Biochemist: The target is a type II toxin-antitoxin system RelE/ParE family toxin from Flavobacteriales.

Target sequence: MRIEWRDKALEELQGIYDYIYIKSPQNAENMLNEILALAESLVDFPFKFPKEPYYNQDNTRFAIKWSYKMIYRVEKERIIIVRVFDCRQNPNKLQK

Starting antibody Fv, with heavy (HC) and light (LC) chains each numbered sequentially: VH: QVQLQESGPGLVKPSQTLSLTCSFSGFSLSISSVDVGWIRQPSGKGLEWLAYIDFSGTASYNPSLKSRLTISKDTSKNQVSLKITSVTAADTAVYFCARLTYRGFDYWGQGTLVTVSS VL: DIQMTQSTSSLSASVGDRVTITCRASQRILFQLAWYQQKPGKAVKLLIYYPSRLNSGVPSRFSGSGSGTDYTLTISSLQQEDFATYFCQQDYSTSITFGQGTKLEIK

Computed backbone of the complex, before any changes:
């Protein structure tokens, strides 16, 4: 099973990391490690989280850790991380 | 128990095409479920990534070598092949195939030496 | 392409030493960095991925750290079997690149 990160998801994750890092490098590192752990957890159980309502496709799911939302797609032999964003800071990012 | 084995010609003359094969065993999965890459190492030097081919058959190539490289799958033989055209002495190296996952190249073959010599 | 630079090509150390090997990327990468161990006559071994995660079966004396452009592999108490060449590798850009390698030798 492969995990593939879309450019948008990487840009969003980098932005979150940089924002937290200004105030606390330790908290930025903790956030990154938890997001990576969440992504790794999908390898064994790709459908354990709910279908993403905006995309409305059986293979497009979402997971939440704290206020962070990860949207991913399940394909043959890969998990594609499509988005990672902070719901509190940017609640309408998905709509755009 | 993942096992990868490289097979190659040992000796190739300059300007010819070098052909390499990676064979897989110990998988319950077919090669259609595995991403495979090729890496080479000239004697006493570092590792150089050449190409990988994903489970769907989509190839990616090292940009500096792309014009000379072709990677392909043969699902009926459970093999991945790499061809390098117009070889020179600079292509003398140990050639490895390896399984690619989200972690990196997590299982490597033992390597096969290819010498380019007239 | 992102170039990976291991500024130290060879490092001498004794069994029991703490050893740090460094790797620098030519531009920022977030987390798609791995470390490999190569010994003569042995298959190359993946040690560390996502800069700090141990691959299965890797001893806990190995650790990785870093972010942005600067990454390190640390061996907390060097064992006889750890004398090898170590490579970093990135997969953040459209091509995969390795560092030049750092050979760890017996002092």

Structural biologist: Every structure and binding outcome here is a prediction, with no experimental measurement behind it.

Biochemist: HC S33, in CDR-H1, rests against target E77. Say we introduce HC S33K. Gain, loss, or no real change in binding?

Structural biologist: A predicted loss, so serine stays. The candidate has no reliable pose, which leaves the cause unclear.

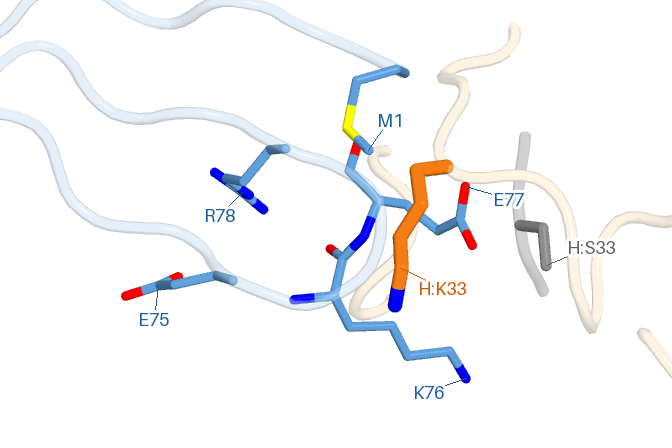
HC S33K is overlaid on the earlier pose near target M1, K76 and E77, with the old side chain gray, the new one orange and target residues blue. Only one of the repeated predictions is pictured each time, with dashes for its possible hydrogen bonds; the description keeps to bonds found in a majority of the models.

Biochemist: LC Y50, in CDR-L2, lies against target L36 and E40. Would you estimate that LC Y50M strengthens, weakens or preserves binding?

Structural biologist: Weakens it greatly, by this estimate. No convincing complex emerges, but flexible methionine may be a poor replacement for a flat ring with a polar tip.

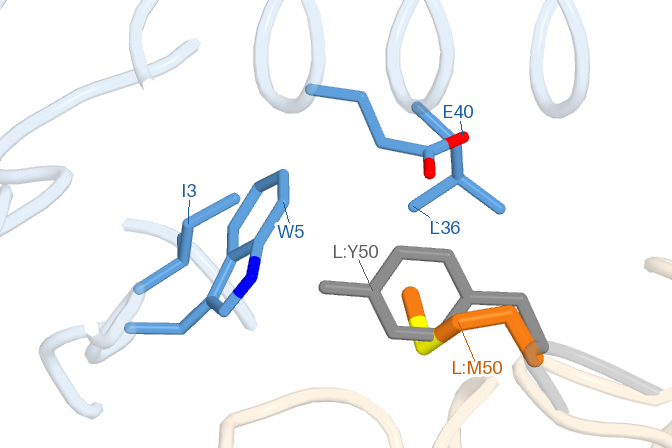
LC Y50M is overlaid on the earlier pose beside target I3, W5, L36 and E40.

Biochemist: LC Q32, in CDR-L1, grazes target L10. Does LC Q32K bring stronger binding than the working design's?

Structural biologist: No, predicted binding weakens sharply. Its placement is uncertain, though a charge beside a hydrophobic leucine could be costly to shield from water.

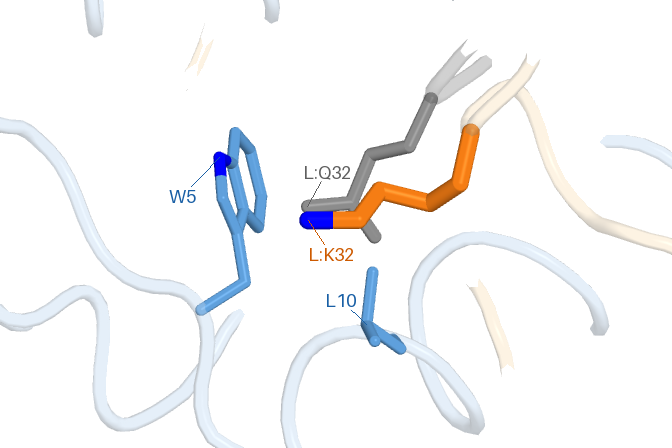
LC Q32K is shown with target W5 and L10.

Biochemist: LC Y92, in CDR-L3, also just reaches target L10. With LC Y92R, would the binder hold on more firmly?

Structural biologist: No, far less firmly in the prediction. There is no dependable structure to inspect, but positive charge may again be unwelcome near that leucine, or the ring may be missed.

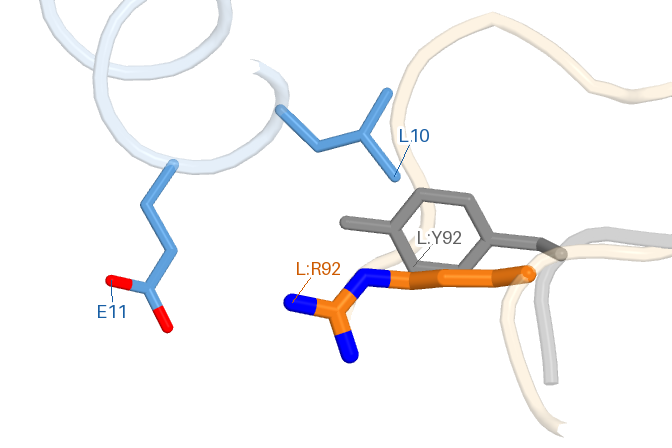
LC Y92R is shown with target L10 and E11.

Biochemist: Back to LC Y50, against target L36 and E40. Is LC Y50V worse at binding than the working design?

Structural biologist: Yes, it is predicted to be much worse, so we keep the starting sequence. The pose is unresolved; valine is probably too short to cover the surface tyrosine spans.

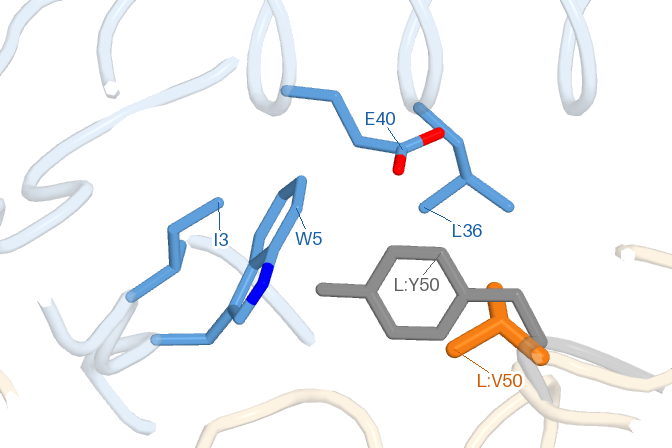
LC Y50V is overlaid on the earlier pose beside target I3, W5, L36 and E40.

Biochemist: LC L30, in CDR-L1, contacts target L13, Q14 and L32. Say we make LC L30F. Gain, loss, or no real change?

Structural biologist: A predicted gain, and it enters the working design. Phenylalanine lies across target L10, E11 and Q14. LC R28 switches its salt bridge from target D18 to E11, LC F31 picks up target Q14 and Y17, and HC D54 and HC F55 lose target R78. The broader ring may seat the loop better along this helix.

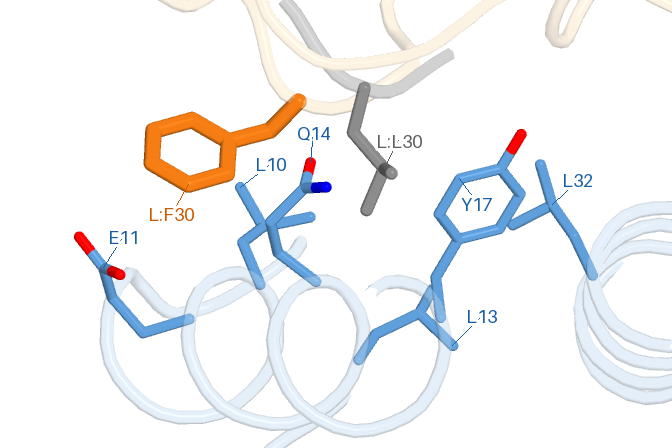
LC L30F is shown with target L10, E11, L13, Q14 and L32.

Biochemist: Next door, LC F31 now touches target L13, Q14, Y17 and L32. What is your estimate for LC F31E: does it strengthen, weaken or preserve binding?

Structural biologist: Weakens it severely, by this estimate. No trustworthy pose results, plausibly because a carboxylate suits this largely hydrophobic patch so poorly.

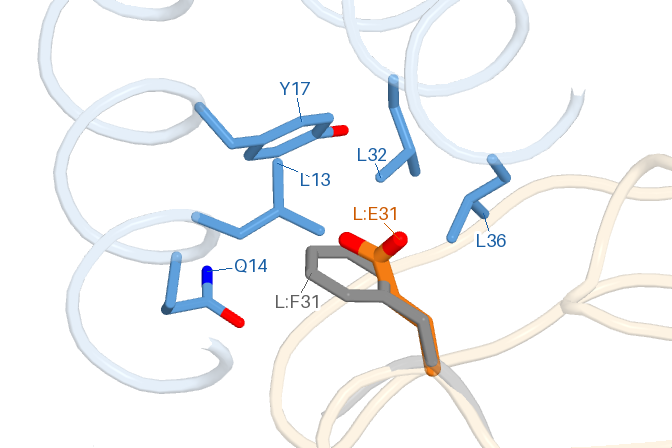
LC F31E is overlaid on the earlier pose among target L13, Q14, Y17 and L32.

Biochemist: HC S33 now only brushes target M1 and E77. Does HC S33K bring stronger binding in this background?

Structural biologist: Yes, stronger binding is predicted, and we keep it. Lysine rests on target M1, their backbones hydrogen-bond, and it also bonds to the backbone of target K76. HC S56 gains a hydrogen bond to target E77. The same substitution hurt before LC L30F, so that change may have shifted the binder enough to accommodate it.

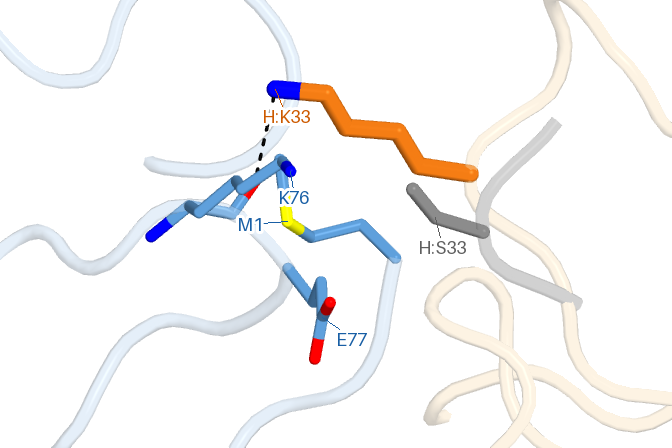
HC S33K is shown with target M1, K76 and E77.

Biochemist: LC Q32 makes only glancing contact with target W5 and L10. Would LC Q32L hold the target more firmly?

Structural biologist: Yes, more firmly as modelled, and it is carried forward. Leucine settles against target L10. Since lysine fared badly here in the starting design, this spot seems to prefer a nonpolar side chain.

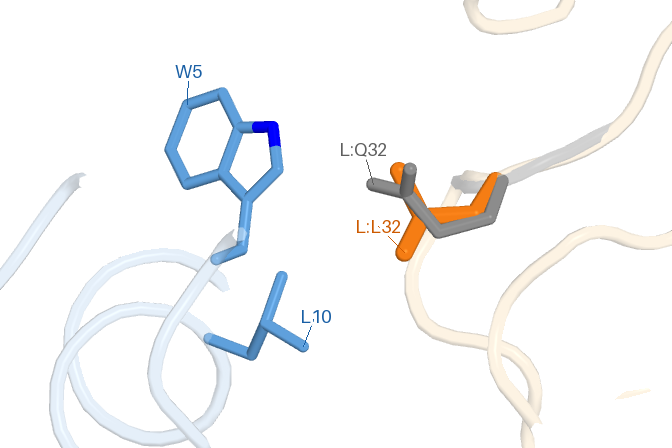
LC Q32L is shown with target W5 and L10.

Biochemist: LC T94, in CDR-L3, has no consistent contact with the target. Is LC T94S worse at binding than the working design?

Structural biologist: No, it is predicted to be about equivalent, and threonine stays. Serine finds no lasting partner either, so the methyl group seems unimportant. The salt bridge from HC D54 to target R78, which comes and goes between models, drops out without evident cost.

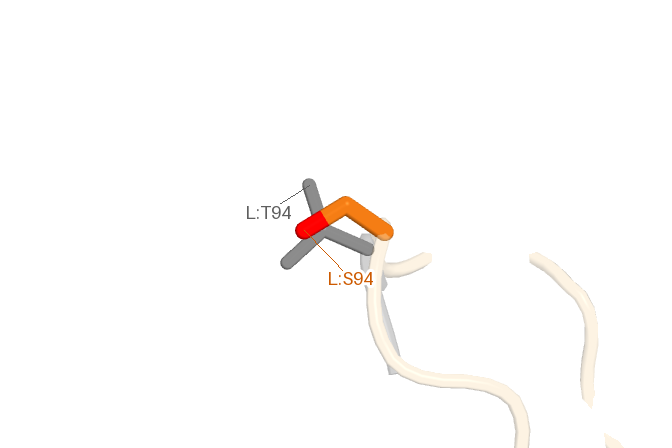
LC T94S is shown with no target residue close enough to draw.

Biochemist: HC S56, in CDR-H2, hydrogen-bonds to target E77. Say we put in HC S56R. Gain, loss, or no real change?

Structural biologist: A computed loss. Arginine leans on target E77 and forms a salt bridge with it, but HC Y102 loses its backbone hydrogen bond to target M1, and HC D54 its bridge to target R78. The added bulk may disturb its neighbors more than the new charge pair repays.

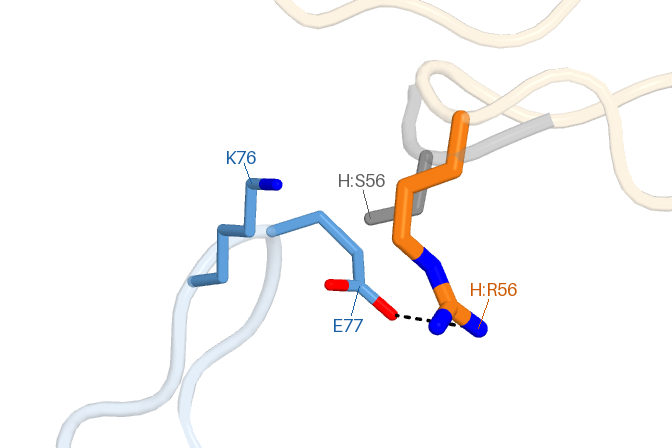
HC S56R is shown with target K76 and E77.

Biochemist: LC F31 currently sits against target L13 and L32. By your best estimate, does LC F31D strengthen, weaken or preserve binding?

Structural biologist: Weakens it drastically, by this estimate. As with glutamate, the binder cannot be placed reliably. Both results suggest that this hydrophobic patch rejects an acid in place of the ring.

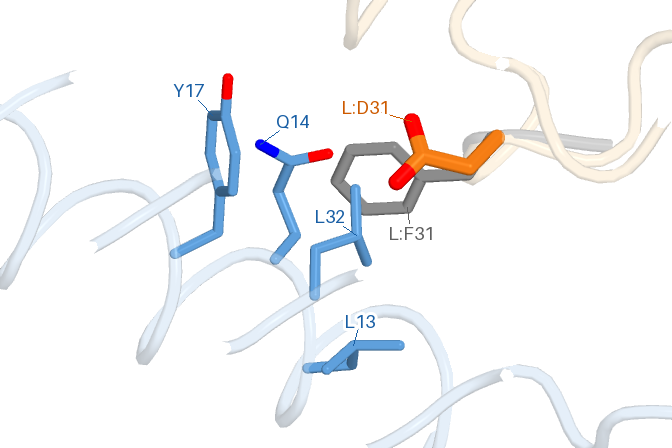
LC F31D is overlaid on the earlier pose among target L13, Q14, Y17 and L32.

Biochemist: LC F30 covers target L10, E11 and Q14. Does LC F30H give stronger binding than the working design?

Structural biologist: No, predicted binding weakens. Histidine retains only target L10, and the bridge from HC D54 to target R78 goes. A smaller, more polar ring probably covers the helix less well.

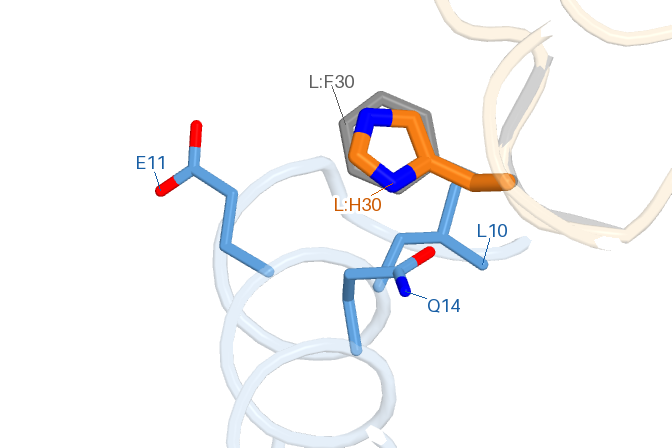
LC F30H is shown with target L10, E11 and Q14.

Biochemist: LC R28, in CDR-L1, forms a salt bridge with target E11. Would the binder grip more firmly with LC R28K?

Structural biologist: No, about as firmly as before in the prediction, so arginine remains. Lysine makes the same bridge, suggesting that either positive side chain serves.

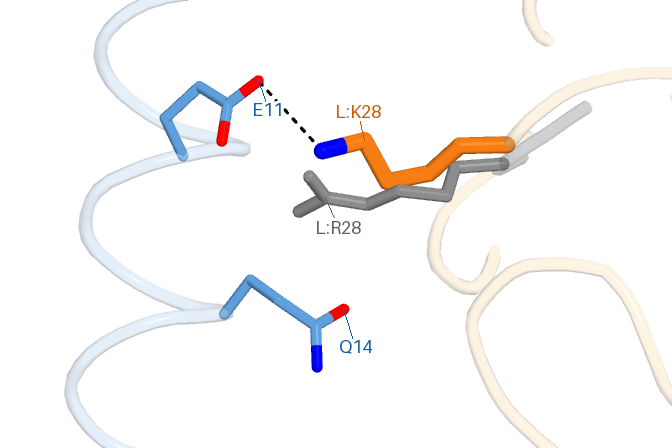
LC R28K is shown with target E11 and Q14.

Biochemist: LC Y50 now hydrogen-bonds to target W5 and touches target L36. Is LC Y50F worse at binding than the working design?

Structural biologist: Yes, far worse, as computed. The ring contacts target W5, L32 and L36, but the hydrogen bond is gone. HC Y102 also loses its backbone bond to target M1, and LC Y49 its packing against target E40. Only the hydroxyl is removed, so it probably helps position the interface; methionine and valine lack it too.

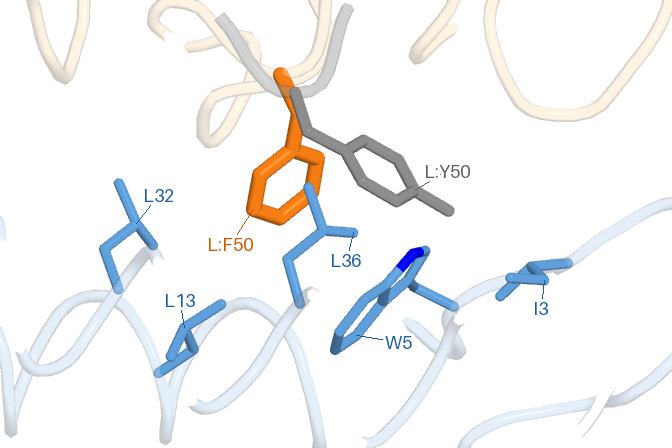
LC Y50F is shown with target W5, L32 and L36.

Biochemist: LC P51, in CDR-L2, makes no sustained target contact. Say we introduce LC P51A. Gain, loss, or no real change?

Structural biologist: A predicted gain, and we keep it. Alanine has no regular contact either, while HC D54 trades its bridge to target R78 for contact with target E77. These contacts do not explain the gain; removing proline might let the loop relax.

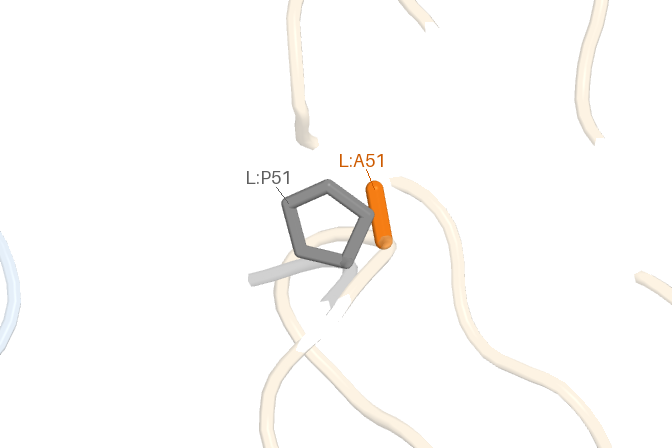
LC P51A is shown with no target residue close enough to draw.

Biochemist: Which design is best overall?

Structural biologist: The one carrying HC S33K + LC L30F + LC Q32L + LC P51A. It is predicted to bind far better than the start, with a confidently modelled interface.

Its sequence: VH: QVQLQESGPGLVKPSQTLSLTCSFSGFSLSISKVDVGWIRQPSGKGLEWLAYIDFSGTASYNPSLKSRLTISKDTSKNQVSLKITSVTAADTAVYFCARLTYRGFDYWGQGTLVTVSS VL: DIQMTQSTSSLSASVGDRVTITCRASQRIFFLLAWYQQKPGKAVKLLIYYASRLNSGVPSRFSGSGSGTDYTLTISSLQQEDFATYFCQQDYSTSITFGQGTKLEIK

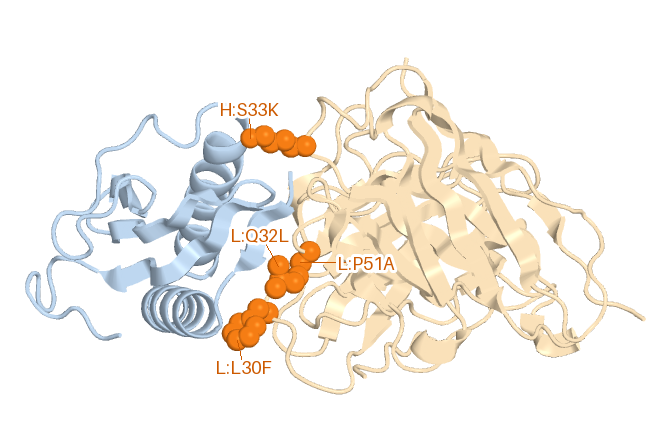
The whole final complex is shown with the target pale blue, the binder pale orange and the side chains that differ from the start as orange spheres.

Biochemist: What does this target want from a binder?

Structural biologist: The predictions favor nonpolar side chains against its helices: LC F30 and LC L32 on target L10, and LC F31 among target W5, L10, L13 and L36. They favor tyrosine at LC 50, with its hydroxyl bonding to target W5, and accept arginine or lysine at LC 28 opposite target E11. LC Y92 touches target L10 and hydrogen-bonds to target D7. Alanine is preferred to proline at LC 51, and lysine at HC 33 helps beside target M1 once LC F30 is present.

Other modelled contacts are untested by substitution. LC Y49 and LC R53 engage target E40, LC D91 pairs with target R2, and HC Y102 bonds to the backbone of target M1 while covering target R2, I3, E40 and V43.

The predictions argue against acids at LC 31, lysine at LC 32, arginine at LC 92, histidine at LC 30 and any loss of the hydroxyl at LC 50. They also prefer small serine to arginine at HC 56, even though arginine offers a salt bridge.